Side-chain chemistry at an antibody interface with a thioredoxin-like protein

The site on this thioredoxin-like fold domain-containing protein, from the Terrabacteria group, poses a mixed chemical problem. Nonpolar side chains lie among charged residues and exposed loop backbone, so a binder must cover the former while compensating polar groups for the water they lose.

Target sequence: MGLFGKKKETIQVGMSAPEVSDARVKILGPGCRKCQALEASVTRALAEMGSAEPIEHVTDYAQIAAYSVMSTPALVIDGAVVSSGTVLDVEEVKTLLRQKLQAPK

Starting antibody Fv: VH: EVQLVESGGGLVQPGGSLRLSCAASGFSISDYVMHWVRQAPGKGLEWVASINIELRGTSYADSVKGRFTISADTSKNTAYLQMNSLRAEDTAVYYCARNLNDDDVLDNNALAYWGQGTLVTVSS VL: DIQMTQSPSSLSASVGDRVTITCRASQSILRNLAWYQQKPGKAPKLLIYSAKTLQSGVPSRFSGSRSGTDFTLTISSLQPEDFATYYCQQTLEFPWTFGQGTKVEIK

Co-folded model of the target and the binder:
């Protein structure tokens, strides 16, 4: 299975940006080893925080480019890119989640 | 062996234009983020621009937005910095740099490889 | 934008001295900090990334540490080849920003 060269024609026409961005936590990256490592850190961080938030992994290059990131893997929380170009560890992810993933009252 | 070689520097009058080249070897520029970083004589380092070819992303320092354009030609494995409307304060050595993106390294952002630099002098 | 403030701007030291250079970020950058060494007429050389991780080939007398938004580069026993200018850089977000540099000179 190739890690790259998936030039996707993922058509966004039938899907509004709010529906795709309903996941509050997203990982941007083409599915490389570092992307999988970041996803593992985020999964574990959410579990340790007792959160059931789903993680959306965005792998399509056109969709990733819409976030204007310069590097992958990238972490998005509530529409904001909070990290790019690094694989955060579990505690770093928890720090960002506590700061950015605030529930409304 | 990773190498970066800048060229195209020189003396230019204010308002003029210049194009810098960064010829890369030992890796494909399509797989990395390429950067331009400059250093005015006797001064510190200033990031100028970056490009990620796969993500079609570019980013610029505020001091150069609208005047400079970073680009790449993957068939020549070369990044470029087109500099227009040059000013005296653009006088600097311009370095090309590549991020640290090794399979065993989890932090991709540090600038592990640098060229030798090319001097741009903007003077009347 | 994240400002990086280095101190001191310069220092004089003797071979064998312990040297500490400080870099402060204007906001949290987690561990996303790199240190570079630059000798006159040469390009910068990466020493440390992720605040504390030595780049391959860098001598073990160099070390980095972090306390909150304060980062330090330490040279445990200064060698003749270590007289240079040192820069920190935050690697969290664009625009990339560098400290203004610290020149280490022979006493």
């Amino acid at each position: 299975m190739g890690l790259f060269g998936k030039k996707k024609e993922t058509i966004q026409v039938g899907m509004s940006a709010p529906e795709v961005s309903d996941a509050r936590v997203k990982i941007l990256g083409p599915g490389c080893r570092k992307c999988q490592a970041l996803e593992a850190s985020v999964t574990r961080a959410l579990a340790e925080m007792g959160s059931a938030e789903p993680i959306e992994h965005v792998t399509d290059y056109a969709q990733i480019a819409a976030y204007s990131v310069m590097s992958t893997p990238a972490l998005v929380i509530d529409g904001a890119v909070v990290s790019s170009g690094t694989v955060l560890d579990v505690e770093e992810v928890k720090t960002l989640l506590r700061q950015k993933l605030q529930a409304p009252k | 062996e990773v190498q970066l070689v800048e060229s195209g520097g020189g003396l230019v009058q204010p308002g003029g234009s210049l194009r810098l080249s960064c010829a890369a070897s030992g890796f494909s520029i399509s797989d990395y983020v390429m950067h331009w970083v400059r250093q005015a004589p006797g001064k510190g380092l200033e990031w100028v621009a970056s490009i990620n070819i796969e993500l079609r992303g570019t980013s610029y320092a505020d001091s150069v937005k609208g005047r400079f354009t970073i680009s790449a030609d993957t068939s020549k494995n070369t990044a470029y910095l087109q500099m227009n409307s040059l000013r005296a304060e653009d006088t600097a050595v311009y370095y090309c740099a590549r991020n640290l993106n090794d399979d065993d390294v989890l932090d991709n952002n540090a600038l592990a490889y640098w060229g030798q630099g090319t001097l741009v002098t903007v003077s009347s | 934008d994240i400002q990086m403030t280095q101190s001191p701007s310069s220092l004089s030291a003797s071979v064998g001295d312990r040297v500490t250079i400080t870099c402060r970020a204007s906001q949290s950058i987690l561990r996303n900090l790199a240190w570079y060494q630059q000798k006159p007429g040469k390009a910068p050389k990466l020493l440390i990334y992720s605040a504390k991780t030595l780049q391959s080939g860098v001598p073990s007398r160099f070390s980095g540490s972090r306390s909150g938004t304060d980062f330090t580069l330490t040279i445990s026993s200064l060698q003749p080849e270590d007289f240079a200018t040192y820069y920190c850089q935050q690697t969290l977000e664009f625009p990339w920003t560098f400290g203004q540099g610290t020149k280490v000179e022979i006493k």

Numbering is sequential along each chain. Antibody residues are marked HC (heavy chain) or LC (light chain), and unmarked residues belong to the target. Initially, CDR-H2 lay against Y61 and the loop around M70, CDR-H3 reached K34 and the segment from S84 to V87, and CDR-L1 met E92 and L96. All structures and binding effects described here were computed, and none was measured experimentally.

1. The first design, HC D104Y, replaced a CDR-H3 aspartate that formed a salt bridge with R33. Predicted affinity was essentially unchanged, and the starting antibody remained the current lead. The tyrosine only grazed R33, suggesting that the ion pair contributed little, as is common when water competes for the charges.

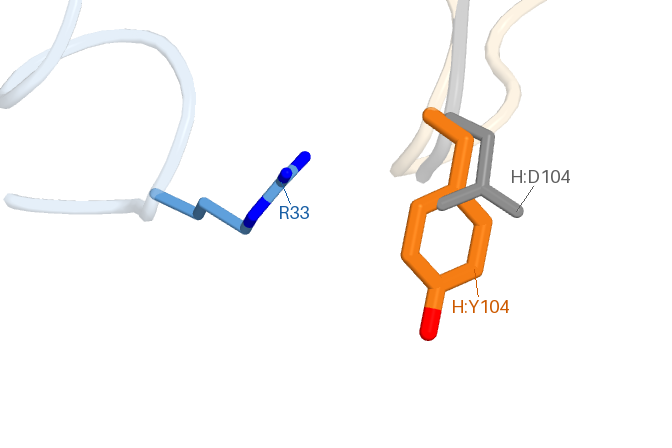
HC D104Y beside R33, with the old side chain in gray, the new in orange and target residues in blue. The close-ups each come from a single predicted structure, whose polar contacts are dashed; the discussion ignores those that don't recur across predictions.

2. HC D104N altered the same partner of R33, while HC L106I replaced a leucine that rested on V87 and shared a backbone hydrogen bond with it. The modelled interface was about as good as before, and neither substitution was kept. Asparagine made no lasting contact; isoleucine lost the packing but retained the V87 bond and added a backbone bond to T86. The salt bridge again appeared dispensable.

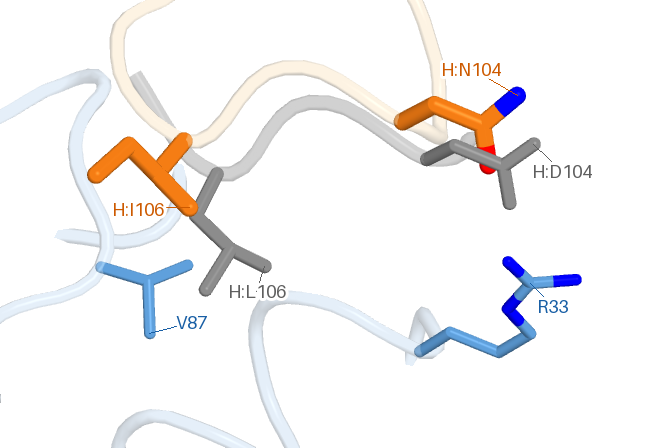
HC L106I and HC D104N with R33 and V87.

3. In CDR-H2, HC G57A added a methyl group where glycine had scarcely reached M70. Predicted affinity rose, and this design became the current lead. Alanine packed against M70, probably burying more of that nonpolar side chain, and may also have stiffened the loop.

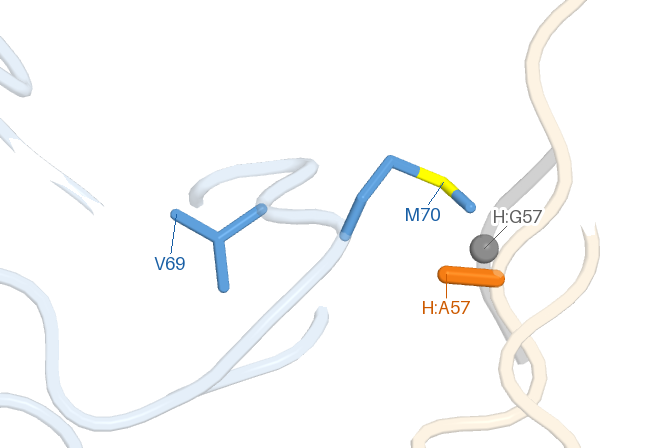
HC G57A with V69 and M70.

4. HC N52R, HC L55M and HC S59G were combined in CDR-H2. The asparagine and serine had contacted M70, the former also bonding to its backbone, and the leucine had lain against Y61, S71 and T72. The result was a predicted loss, and the set was discarded. Arginine touched M70 without the hydrogen bond, glycine largely gave up M70 while HC S50 gained it, and methionine spread over Y61, I64, V69, M70 and T72. Broader contact did not ensure a better fit, though no single cause could be isolated.

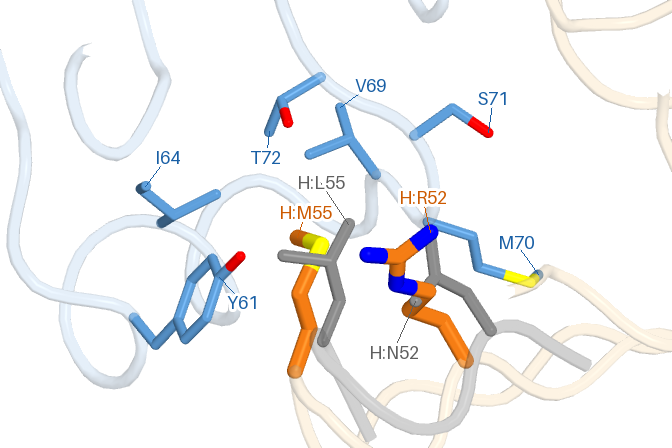
HC L55M and HC N52R with Y61, I64 and V69 to T72.

5. HC N52G removed the side chain bonded to the M70 backbone, and HC N108D placed an acid where a CDR-H3 amide had hydrogen-bonded to K34 and contacted G85. The modelled interface improved, and both were carried forward. Aspartate formed a salt bridge with K34 and kept the backbone bond to G85. Glycine hardly met M70, but neighbouring contacts shifted: HC S50 replaced HC S59 on M70, and HC L55 exchanged T72 for I64 and M70. Charge pairing plausibly helped, although its effect could not be separated from this repacking.

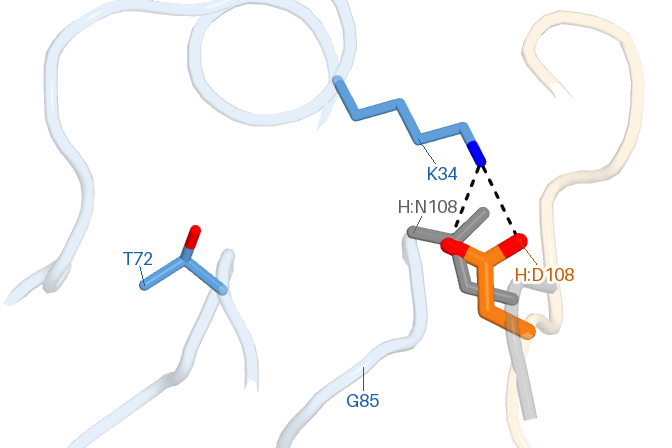
HC N108D with K34, T72 and G85.

6. HC E54V exchanged a CDR-H2 glutamate lying against Y61 for a short, branched residue. Predicted affinity fell, so glutamate stayed. Valine also contacted Y61, leaving the loss unexplained by contacts; the reach or polarity of glutamate may have mattered.

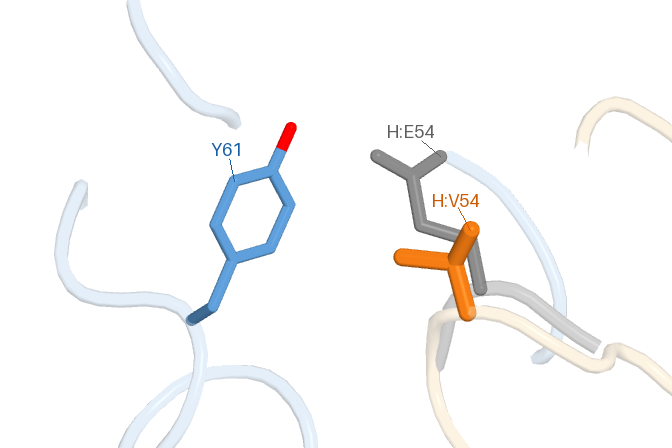
HC E54V with Y61.

7. LC F94I replaced a CDR-L3 ring that rested on M70. The prediction hardly moved, and phenylalanine was retained. Isoleucine maintained the contact, implying that nonpolar surface sufficed here without aromaticity.

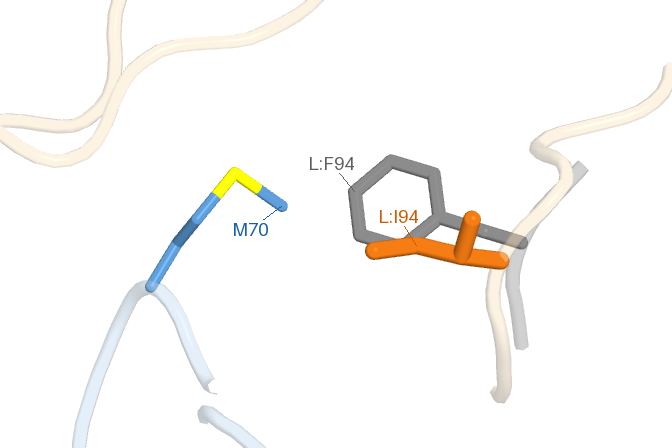
LC F94I with M70.

8. This design joined HC D102S and HC D107N in CDR-H3 with LC R31H in CDR-L1. Previously, the first aspartate had bonded to K34 through its backbone, the second had skimmed G85 and T86, and the arginine had formed a salt bridge with E92. A large predicted loss followed, and the current lead stood. The antibody could not be placed reliably, so its new contacts were unknown. Removing three charges may have disrupted electrostatic matching or loop shape.

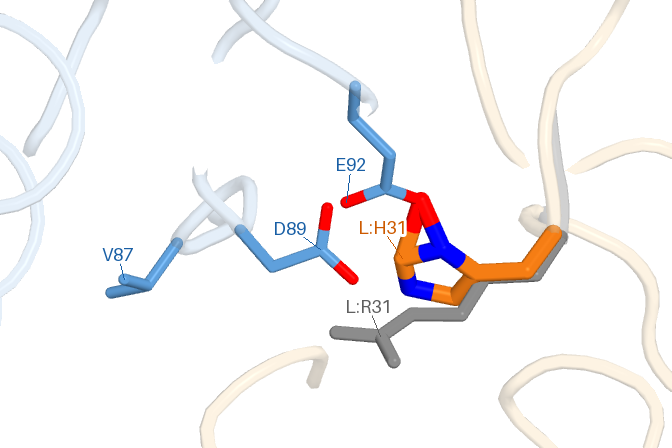
LC R31H with V87, D89 and E92.

9. HC L106S shortened the CDR-H3 residue that covered V87 and made backbone bonds to T86 and V87. Predicted affinity held roughly level, and serine was not adopted. The packing disappeared while both bonds survived, suggesting that leucine had contributed mainly through its backbone.

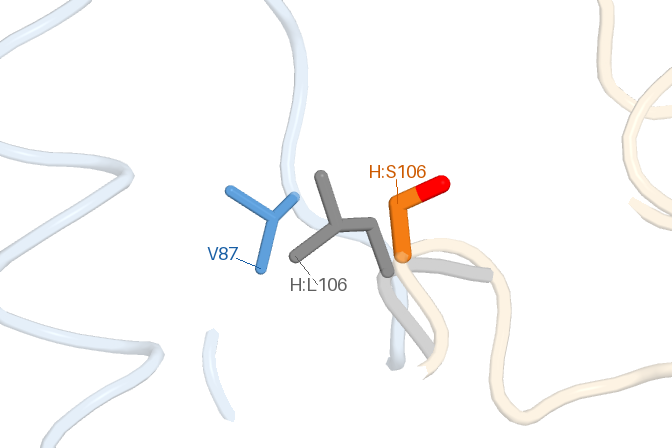
HC L106S with V87.

10. HC N101L changed a CDR-H3 asparagine in marginal contact with K34. There was no appreciable predicted gain or loss, and asparagine remained. Leucine found no steady partner, so its nonpolar surface probably went unused.

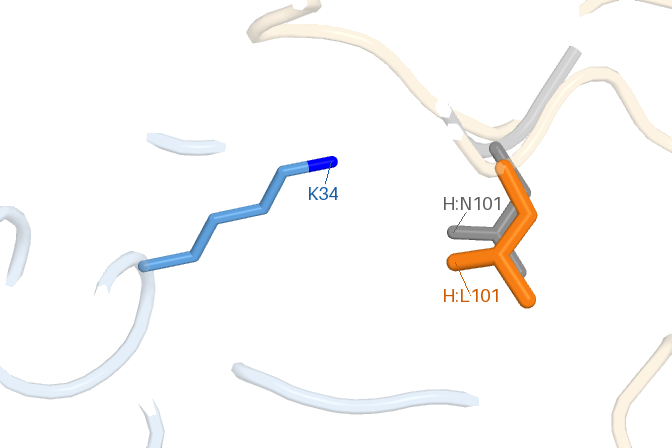
HC N101L with K34.

11. HC L55V trimmed the leucine contacting Y61, I64 and V69 to S71, while HC D108W replaced the acid paired with K34. The modelled interface deteriorated, and both were dropped. Valine reached only Y61 and M70. Tryptophan kept the G85 backbone bond and lay across K34, T72, P73 and G85 to V87, and LC L92 gained contact with S83. This added packing apparently could not offset the missing salt bridge, the shorter side chain, or both.

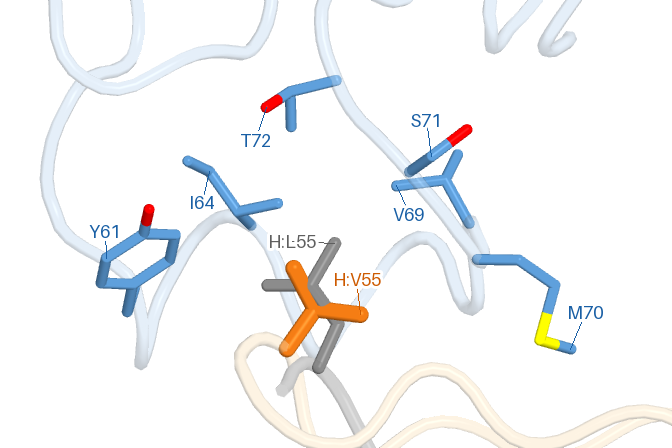
HC L55V with Y61, I64 and V69 to T72.

12. HC A57W, HC V105R and LC L30D were introduced together. The alanine had sat against S68 and M70, the valine backbone had bonded to K34, and the leucine had covered E92 and L96. Predicted affinity fell sharply, and none was retained. No dependable binding arrangement emerged. Crowding by tryptophan, repulsion between arginine and K34, or an acid beside E92 could each have contributed.

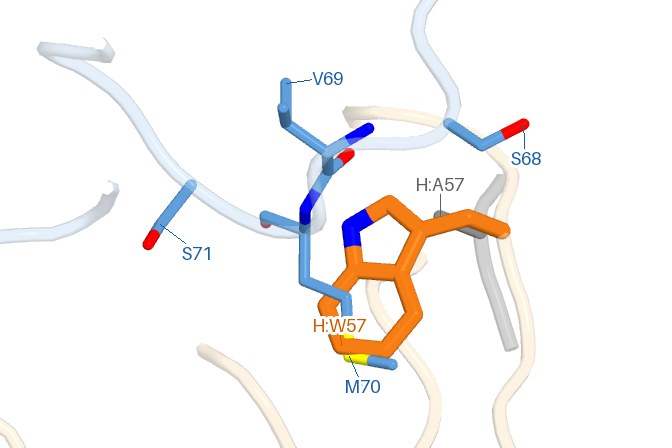
HC A57W, superimposed on the earlier design's pose, with S68 to S71.

13. LC L92F enlarged a CDR-L3 residue that only brushed V82. This brought a predicted gain and a new current lead. Phenylalanine lightly touched V82 and L96, while HC L106 lost its backbone bond to T86. Such faint contacts did not clearly explain the gain, although the ring may have filled space near L96.

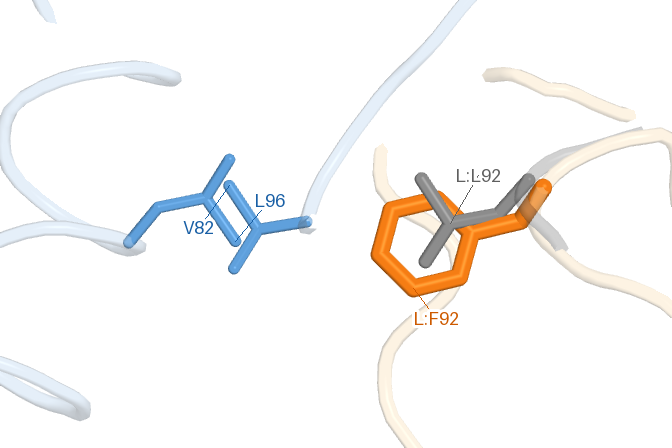
LC L92F with V82 and L96.

14. HC D102Y replaced the CDR-H3 aspartate whose backbone bonded to K34. The design was set aside after a predicted loss. Tyrosine preserved that bond, and HC L106 regained its bond to T86, so the contacts offered no explanation. A negative charge near K34 may have been useful, which would also fit design 8.

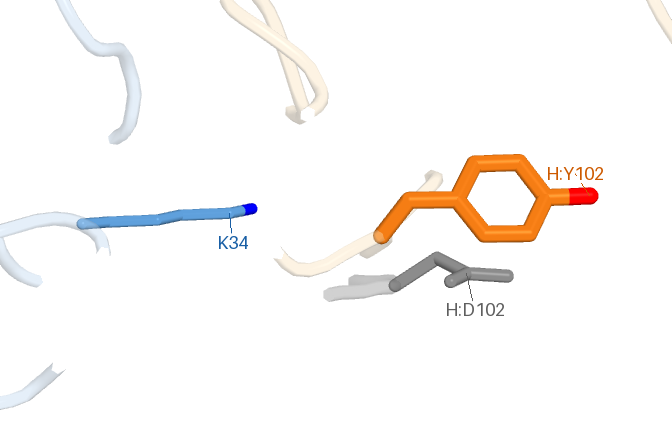
HC D102Y with K34.

15. HC L55N put an amide in place of the leucine lying among Y61, I64 and V69 to S71, and HC V105Q altered another backbone partner of K34. The modelled interface deteriorated, leaving the current lead in place. Glutamine kept the K34 bond. Asparagine bonded to the backbone of V69 and M70 but packed only against V69, and these polar bonds probably failed to repay the lost hydrophobic burial, although neither substitution was tested alone.

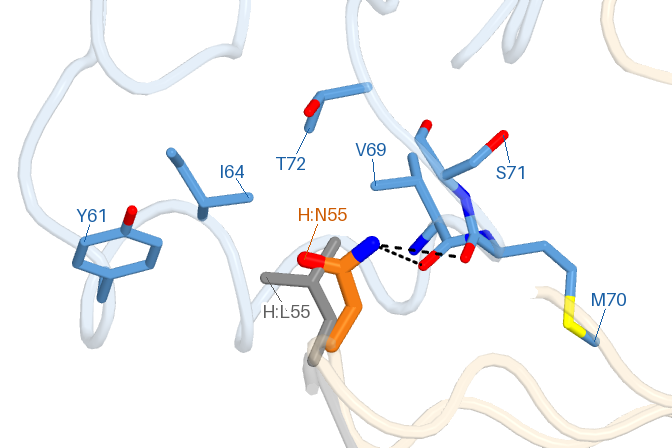
HC L55N with Y61, I64 and V69 to T72.

16. HC V105S and HC L106Y changed the residues bonded through their backbones to K34 and V87, respectively, while LC N32L replaced a CDR-L1 asparagine that scarcely met T86. Predicted affinity rose, and all three were kept. Both backbone bonds persisted, tyrosine extended the packing from V87 to K34 and A37, and leucine settled against T86. HC L55 lost contact with M70, and LC R31 lost a salt bridge with D89. The added burial presumably outweighed these losses, but the credit belonged to the combination.

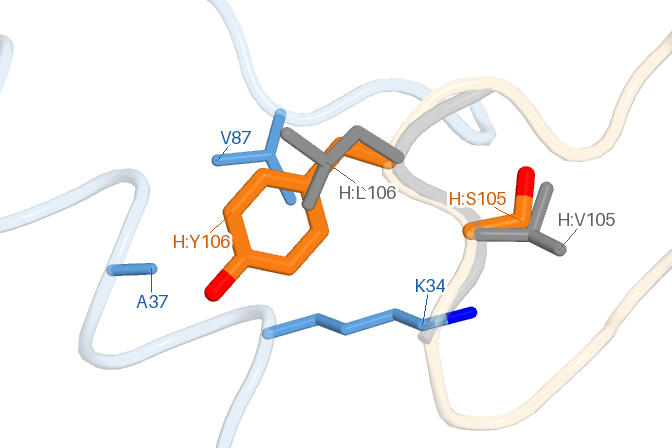
HC L106Y and HC V105S with K34, A37 and V87.

Design 16 was the best overall, with a confidently modelled interface and a large predicted gain over the start. It carried HC N52G, HC G57A, HC V105S, HC L106Y, HC N108D, LC N32L and LC L92F.

Final sequence: VH: EVQLVESGGGLVQPGGSLRLSCAASGFSISDYVMHWVRQAPGKGLEWVASIGIELRATSYADSVKGRFTISADTSKNTAYLQMNSLRAEDTAVYYCARNLNDDDSYDDNALAYWGQGTLVTVSS VL: DIQMTQSPSSLSASVGDRVTITCRASQSILRLLAWYQQKPGKAPKLLIYSAKTLQSGVPSRFSGSRSGTDFTLTISSLQPEDFATYYCQQTFEFPWTFGQGTKVEIK

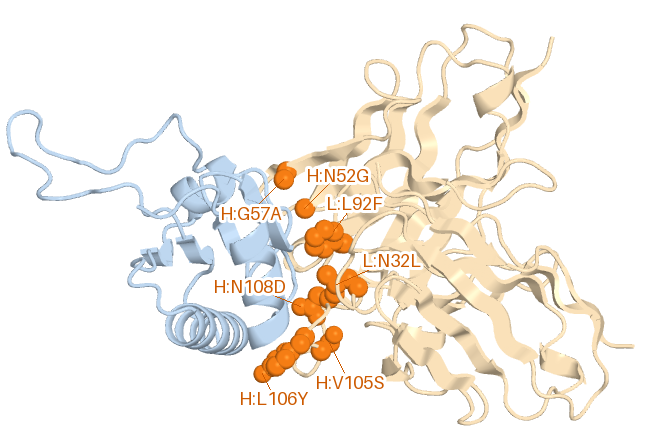
The final complex, with the target in pale blue, the antibody in pale orange and side chains differing from the start as orange spheres.

Taken together, the predictions favored a nonpolar surround for M70, including HC V33, a small alanine at HC 57, and phenylalanine or isoleucine at LC 94. Beside Y61 they favored glutamate at HC 54 and leucine at HC 55, although the leucine was only ever replaced in combinations. Around K34 they favored acids at HC 102 and HC 108, with CDR-H3 backbone bonds to K34, G85 and V87. Phenylalanine suited LC 92 near L96, and the best model also placed tyrosine at HC 106 against A37 and V87, leucine at LC 32 against T86, and LC L30 and LC R31 against E92. The substitutions at HC 101 and HC 104 mattered little. The predictions argued against removing the acids near K34 or Y61 and, less certainly, against a shorter or polar residue at HC 55, bulk at HC 57, positive charge at HC 105, or disturbing the light-chain partners of E92.